# Side-chain replacements in a minibinder against a Shewanella DUF1090 protein

A tyrosine near the N-terminus stands out in the binding site of this DUF1090 domain-containing protein from Shewanella. It belongs to a largely hydrophobic helical stretch, whereas much of the remaining site is rich in charged side chains.

Target sequence: MLIKYHTYILVFGLVFSGLAWADELATTGCAAKLATINAELAEAKAAGNQHKVAGLEKAYAEVVNHCADDRLAVERLAKVEALEVKLAERQHELTEAIADGKPMDKINKKRQKIAEVESELAKVRAELTQ

The starting binder had 66 residues, with two helices joined by a loop.

Starting sequence: SEEKKRKKRARRMELVMPTIMRMIQELIEANGGPGNLDPNDVALVALRAALLVEIMVADMAAEDDD

The predicted pose of the binder on its target:
């Protein structure tokens, strides 16, 4: 028991430290592309090339929108996965309650909790396909 | 009640860990091995895992306020 939790804490800590970097890395990819466009924009402005300036400003907005869309998709996936974890937890609690011989009112409450999570999960999954 | 809450938190974190490890394994398999990982894919999977943990921690805090 104690060794098992110590191992999880160490592994989780290493993964979590890398995941903090990952948020910065995701923004670095978009930041690098925007910085390239900004450098080209500065050159076009210095040259007085207003046609190129307008094209670069449009490209900048398109990259910003793409990066926002990628983040939104990831946020929706994480929400689904969080609800799936919660559902598994509630199902485990029901199974334990039945095995422990809990009274029917306790069992029915746990079934109700499962149904609530299933309803929310179905709603969020429908949003992914739209 | 305090012990019950602690056990519930530990169990939930035990369920989160395999989900994150599966995300990493799927990333590696989709890219043909750990030596060929696309940095953009790595960043998106890491963000997905960080958001999962953040949501689960927030859910645990909300339950404790009951």
């Amino acid at each position: 028991m104690l060794i098992k939790y110590h191992t999880y804490i160490l592994v989780f800590g290493l993964v979590f430290s890398g995941l903090a970097w990952a948020d910065e890395l995701a923004t670095t990819g978009c930041a690098a592309k925007l910085a390239t466009i900004n450098a080209e924009l500065a050159e076009a402005k210095a040259a007085g090339n207003q046609h190129k300036v307008a094209g670069l400003e449009k490209a900048y907005a398109e990259v910003v929108n793409h990066c926002a869309d990628d983040r939104l998709a990831v946020e929706r996936l994480a929400k689904v996965e969080a609800l799936e974890v919660k559902l598994a937890e509630r199902q485990h609690e029901l199974t334990e309650a039945i095995a422990d011989g809990k009274p029917m009112d306790k069992i029915n409450k746990k079934r109700q909790k499962i149904a609530e999570v299933e309803s929310e999960l179905a709603k969020v999954r429908a949003e992914l396909t739209q | 009640s305090e012990e019950k809450k602690r056990k519930k938190r530990a169990r939930r974190m035990e369920l989160v860990m395999p989900t994150i490890m599966r995300m990493i394994q799927e990333l590696i398999e989709a890219n043909g091995g750990p030596g060929n990982l696309d940095p953009n894919d790595v960043a998106l999977v890491a963000l997905r895992a960080a958001l999962l943990v953040e949501i689960m921690v927030a859910d645990m805090a909300a339950e404790d306020d009951d």

Every structure and every effect on binding described here was computed by a predictive model, and none was measured. Each variant was made from, and compared with, the parent sequence, meaning the best design up to that point.

## A46→F + D59→E

Predicted affinity decreased with A46→F + D59→E, both in helix 2. The binder's alanine had only grazed target A22, while phenylalanine lay against both W21 and A22. Either acid at position 59 just reached target K86. Added hydrophobic contact was therefore no guarantee of improvement, although neither replacement could be blamed alone. The pair was dropped.

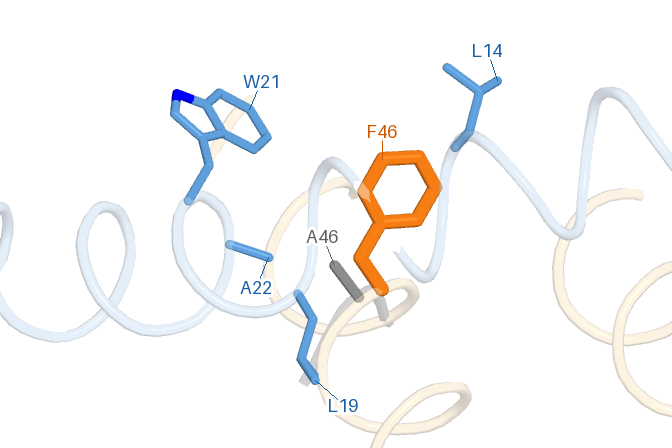
A46→F is shown with the old side chain in gray, the new one in orange and target L14, L19, W21 and A22 in blue. These views use one predicted model apiece and draw its polar contacts as dashes; the text goes by what most predictions agree on, which may be fewer bonds.

## R11→L + A46→V

R11→L + A46→V left predicted affinity about the same and was not kept. In helix 1, leucine retained the arginine's contact with target H92 and added E89, but gave up the salt bridge to E96. Binder V46 sat more closely against target A22. Gains in packing may have offset the lost charge pair.

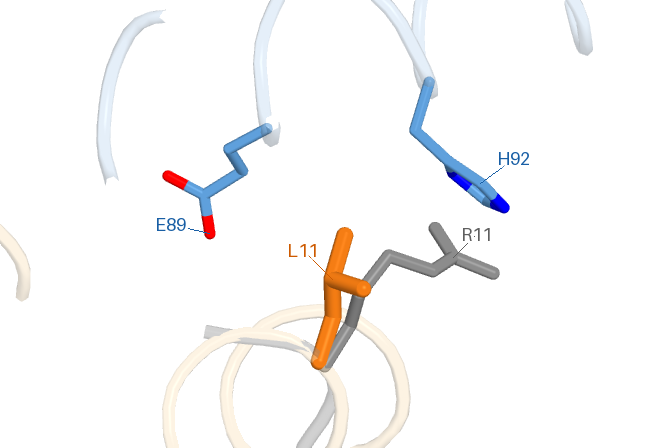
R11→L appears with target E89 and H92, the old binder superimposed on the new pose.

## M17→L

The helix 1 replacement M17→L was predicted to be harmless, though of no benefit. Leucine lost the methionine's contacts with target Y8 and F12, while binder M23 gained one with target E81. Those aromatic contacts thus seemed dispensable from position 17. The parent sequence stayed as it was.

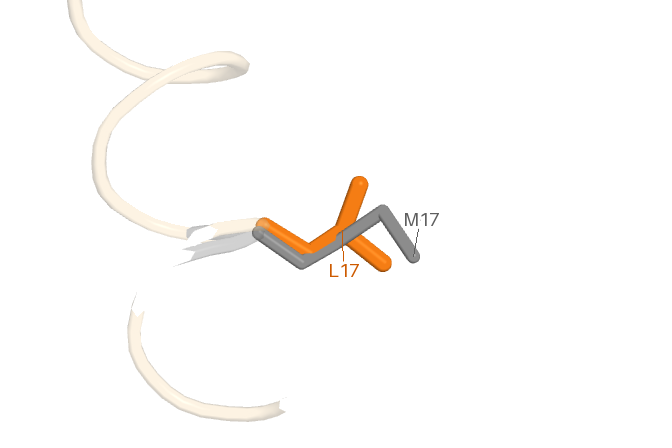
M17→L is shown with the old binder laid over the new pose and no target residue near enough to draw.

## R48→K

With R48→K in helix 2, predicted affinity hardly moved, and arginine was retained. Lysine stayed against target L77, exchanged V74 for A78 and lost the salt bridge to E81. Binder L44 also left target V74, but new contacts from binder M21, M23 and I24 may have compensated.

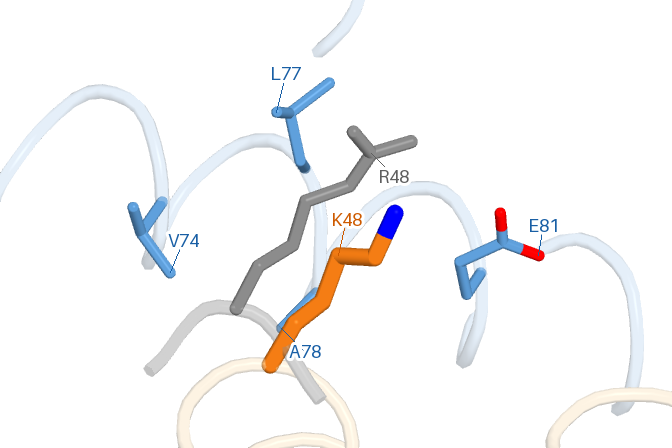
R48→K is drawn among target V74, L77, A78 and E81.

## N40→Y

Predicted affinity increased with N40→Y. The asparagine, near the start of helix 2, had no consistent partner. Tyrosine rested against target G29 and D70 and formed a hydrogen bond to D70. Glycine leaves room for a ring to approach a helix, and a carboxylate readily accepts a hydrogen bond, so this patch plausibly suited a large side chain with a polar tip. Y40 entered the parent sequence.

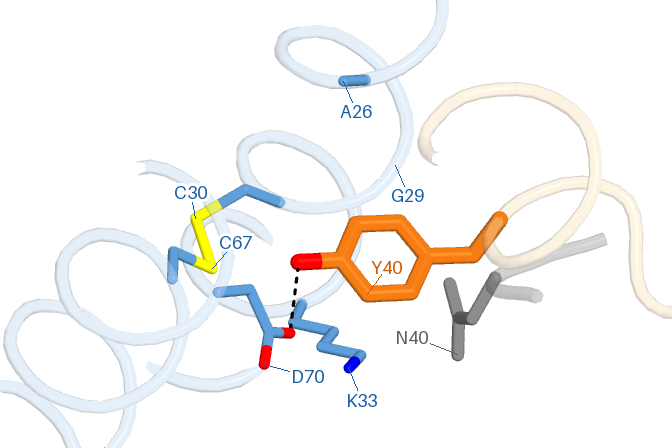
N40→Y is surrounded by target A26, G29, C30, K33, C67 and D70.

## L37→V + E54→R

The pair L37→V + E54→R was predicted to be neutral and was set aside. In the binder's loop, valine brushed target T7, where leucine had made no lasting contact. In helix 2, arginine leaned on target L19, which glutamate had scarcely reached. A new salt bridge between binder E63 and target K86 also appeared, without net benefit.

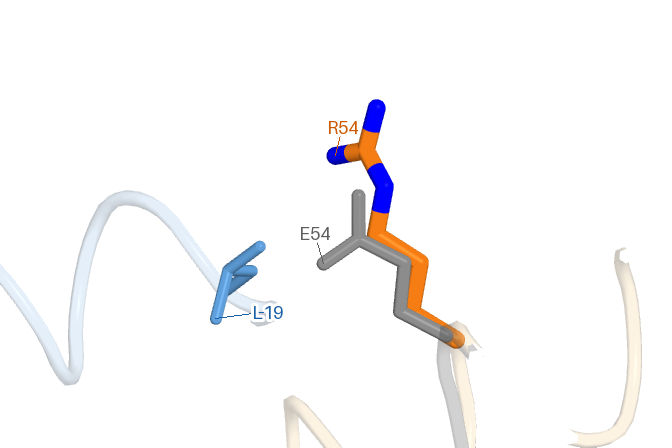
E54→R is shown beside target L19.

## M21→E

M21→E made little difference to predicted affinity, so methionine stayed. Neither side chain at this helix 1 position engaged the target consistently, which may explain why a charge was tolerated. Elsewhere, binder V53 and V57 picked up target V15 and F12, respectively.

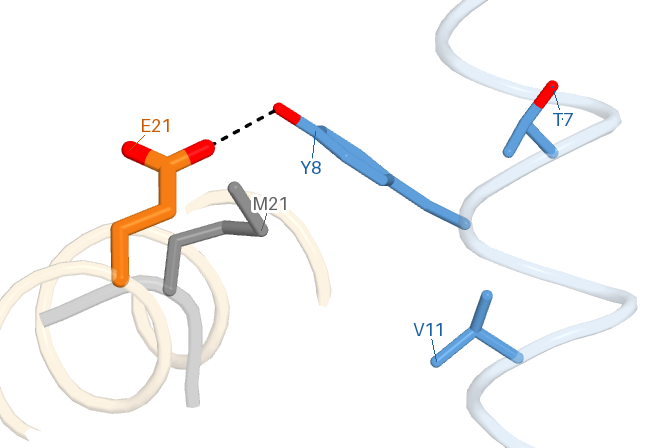
M21→E appears with target T7, Y8 and V11.

## M17→R + E63→Y

Together, M17→R + E63→Y were predicted to be helpful. In the current parent sequence, M17 no longer had a stable contact, and arginine only skimmed target F12. In the binder's tail, E63 had paired with target R90 but also lay near the like-charged E89. Tyrosine packed against both and hydrogen-bonded to target E93, while binder D59 gained a salt bridge to target K86.

Relief of charge repulsion is a reasonable explanation, but neither replacement was tested alone. Both were carried forward.

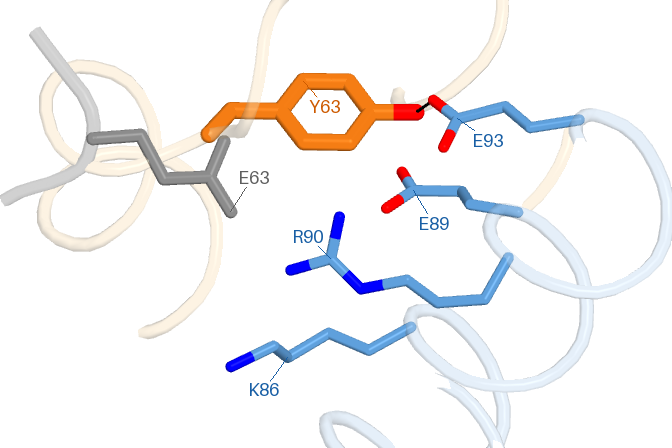
E63→Y is drawn with target K86, E89, R90 and E93.

## R11→L + A46→V with Y40, R17 and Y63 present

On the updated parent sequence, R11→L + A46→V again left predicted affinity essentially unchanged. Valine extended the alanine's contact with target L14 to V11, A22 and L25. Leucine touched target E89 and H92 but lost the hydrogen bond to H92, and binder R12 and Y63 stopped packing against E89. The gains and losses may have cancelled, and the pair was not adopted.

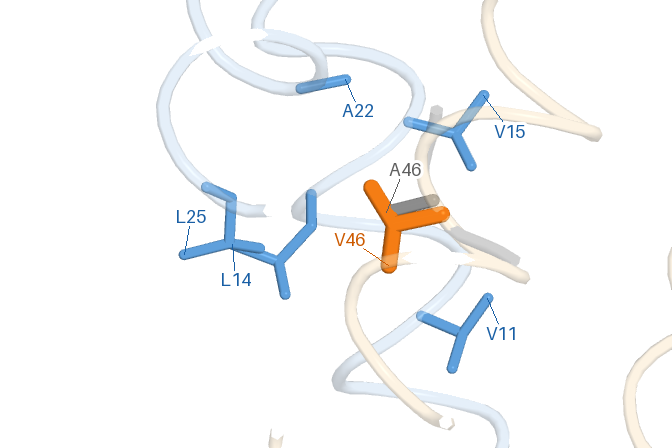
A46→V sits among target V11, L14, V15, A22 and L25.

## M21→E with R17 and Y63 present

M21→E was once more predicted to be harmless and was not kept. This time the methionine lay against target Y8 and F12, and glutamate preserved both contacts. Its methylene groups could presumably supply some of the same packing despite the charged end.

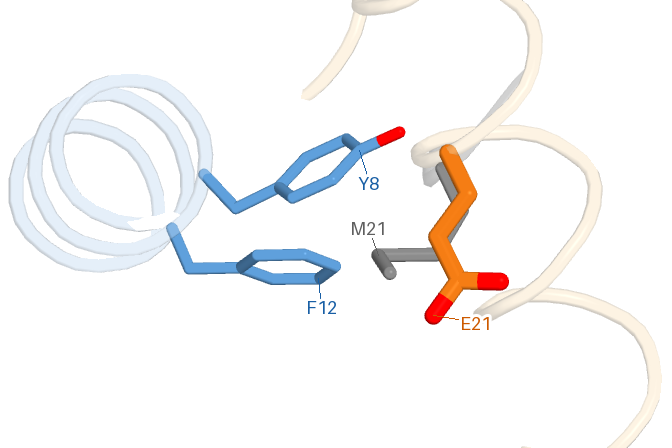
M21→E is shown next to target Y8 and F12.

## I28→W + M56→T

I28→W + M56→T increased predicted affinity. Near the end of helix 1, isoleucine had only just reached target K4 and T7. Tryptophan spread across K4, T7 and Y8 and hydrogen-bonded to T7, as its broad ring and indole NH allow. In helix 2, threonine gave up the methionine's packing against target A82 and V85, keeping just a light touch on A82. Binder Y63 also lost its hydrogen bond to target E93.

The contacts suggested a gain around the tryptophan, but the two contributions could not be separated. Both replacements joined the parent sequence.

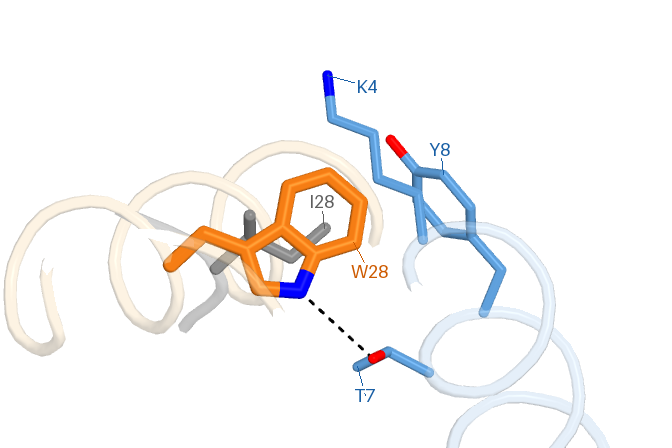
I28→W is drawn against target K4, T7 and Y8.

## R12→K + A49→M

Predicted affinity decreased sharply with R12→K + A49→M, and the pair was discarded. In helix 1, arginine had lain against target V85 and E89 and formed a salt bridge to E89, whereas lysine merely grazed V85. In helix 2, methionine pressed against target V11 and V15, which alanine had hardly met. The lost arginine contacts, the extra bulk or both could have been responsible. Conserving the charge had not conserved the salt bridge.

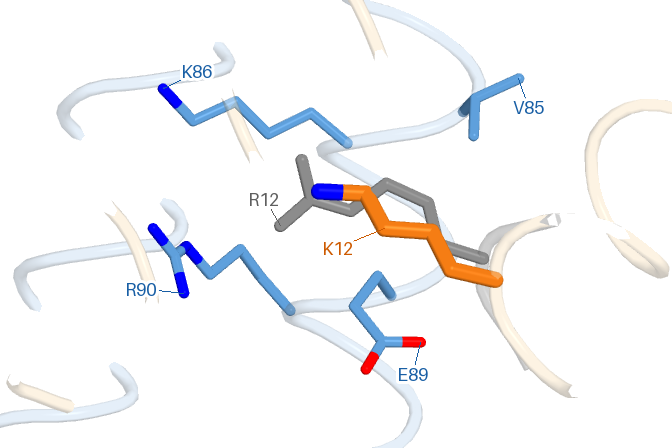
R12→K appears with target V85, K86, E89 and R90.

## R22→T

R22→T, in helix 1, was predicted to be harmful. Arginine had made only glancing contact with target E81 and E84, and threonine made none that persisted. Binder K8 and R11 also lost packing against target E93 and H92, respectively. A positive charge near these acids may have mattered even without close contact. R22 stayed.

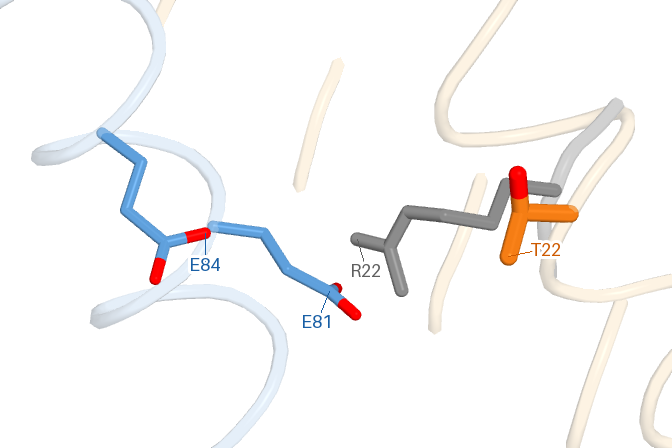
R22→T is shown near target E81 and E84.

## M21→R

The M21→R variant had lower predicted affinity and was rejected. Arginine kept target Y8 but lost F12, and binder Y40 lost target C67. Because glutamate had been tolerated here, albeit in earlier parent sequences, simply carrying a charge was an unlikely cause. Arginine's length or positive sign may have fitted less well.

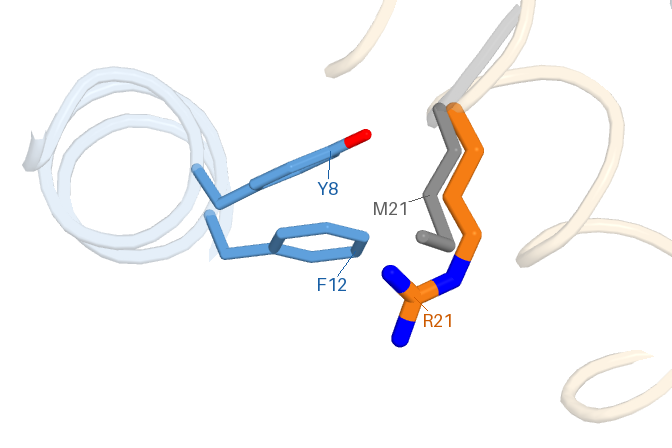
M21→R is drawn beside target Y8 and F12.

## L47→S + Y63→F

A decrease in predicted affinity followed L47→S + Y63→F, so neither was kept. From helix 2, leucine had spanned target A22, D23, R71 and V74, linking two stretches distant in sequence. The small, polar serine made only faint contacts. At position 63, phenylalanine lost what was by then a marginal contact with target K86. Removing the leucine seemed the likelier cause, though it was not isolated.

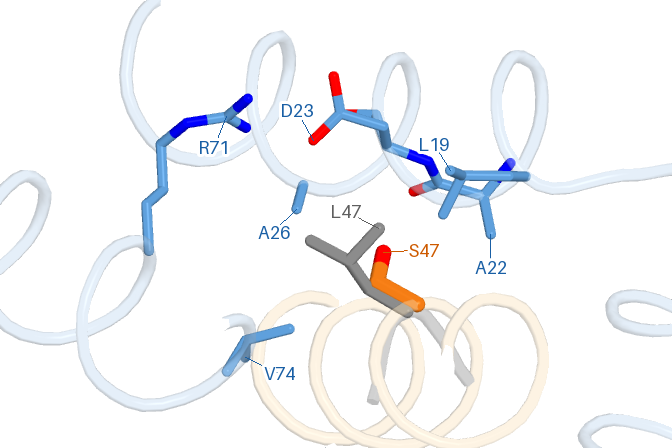
L47→S is surrounded by target L19, A22, D23, A26, R71 and V74.

## L37→M + E54→W

L37→M + E54→W was predicted to be very harmful and was dropped. Binder L37 and E54 had only lightly touched target T7 and L19, respectively. The variant could not be placed reliably on the target, so its contacts offered no explanation. Arginine had been tolerated at position 54, and a rigid, bulky ring may have been harder to accommodate.

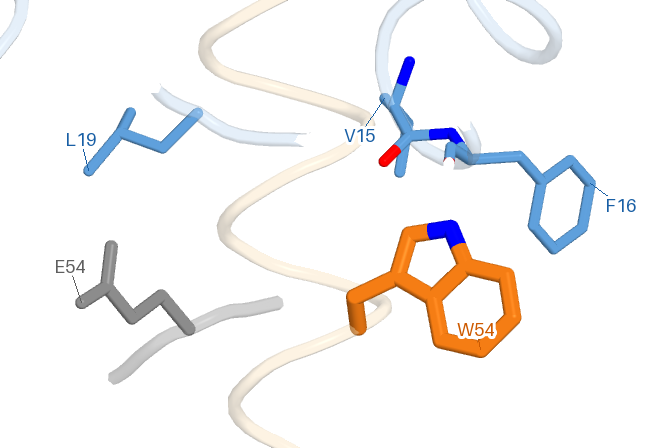
E54→W appears with target V15, F16 and L19, the variant superimposed on the earlier design's pose.

## T56→I

T56→I decreased predicted affinity, and threonine remained. Isoleucine restored the contacts with target A82 and V85 that methionine had once made. However, binder K8, R12 and R17 lost their packing against target E93, V85 and F12, respectively. A larger hydrophobic residue on helix 2 may have improved local packing at the expense of helix 1.

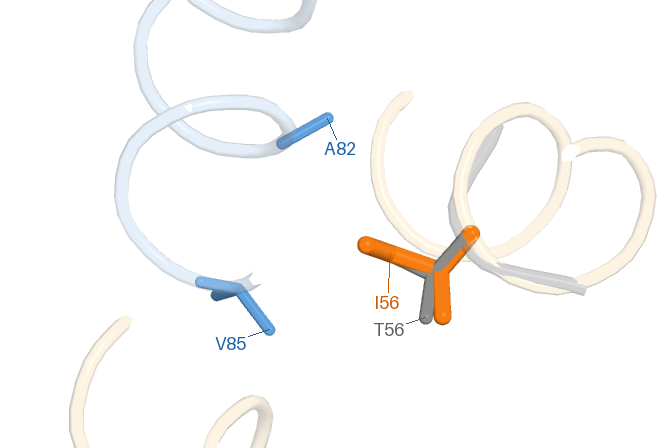
T56→I is shown with target A82 and V85.

## E54→Y + D59→A

With E54→Y + D59→A, predicted affinity decreased greatly, and the parent sequence was retained. Binder E54 had skimmed target L19, while D59 had formed a salt bridge to target K86 that alanine cannot make. No trustworthy binding arrangement emerged, leaving the cause uncertain: the ring at position 54, the missing acid or both.

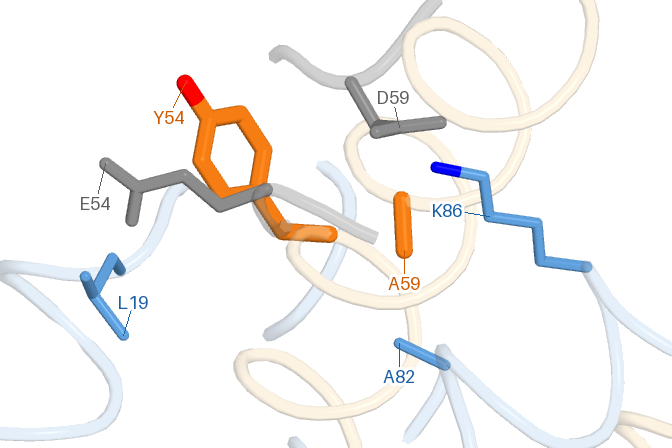
E54→Y + D59→A is drawn with target L19, A82 and K86, the variant laid over the earlier design's pose.

## The resulting design

The best design overall carried M17→R + I28→W + N40→Y + M56→T + E63→Y. Its predicted affinity was far higher than that of the starting binder, and its interface was modelled with confidence.

Final sequence: SEEKKRKKRARRMELVRPTIMRMIQELWEANGGPGNLDPYDVALVALRAALLVEITVADMAAYDDD

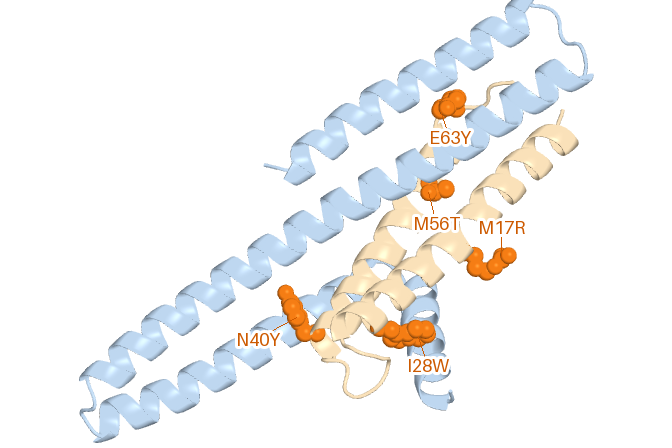
The whole final complex is shown with the target in pale blue, the binder in pale orange and the side chains that differ from the start as orange spheres.

## What this target wants from a binder

The predictions favored large aromatic side chains able to form hydrogen bonds on either side of the binder's connecting loop. Y40, facing target G29 and D70, had the most direct support. W28, facing target K4, T7 and Y8, was favored together with T56. R17 and Y63 were likewise supported only as a pair.

Hydrophobic residues carried the middle of the modelled interface. Binder I20, M21 and I24 covered the target's patch around Y8 and F12, while binder L44, L47, L51, L52 and I55 followed the target helix from D70 to A82. Farther along, the preferred design matched charges, with binder R11 opposite target E96, R12 opposite E89 and D59 opposite K86. Arginine was also preferred to threonine at binder position 22, near target E81 and E84. Some salt bridges seemed dispensable, as those of binder R11 and R48 were lost in neutral variants.

The predictions argued against isoleucine at binder position 56 and arginine at 21. On the less direct evidence of paired replacements, they also disfavored aromatic rings at 54, serine at 47, lysine at 12 combined with methionine at 49, and phenylalanine at 46 combined with glutamate at 59. Extra hydrophobic contact alone was not enough, and the favored design combined close packing with well-matched polar partners.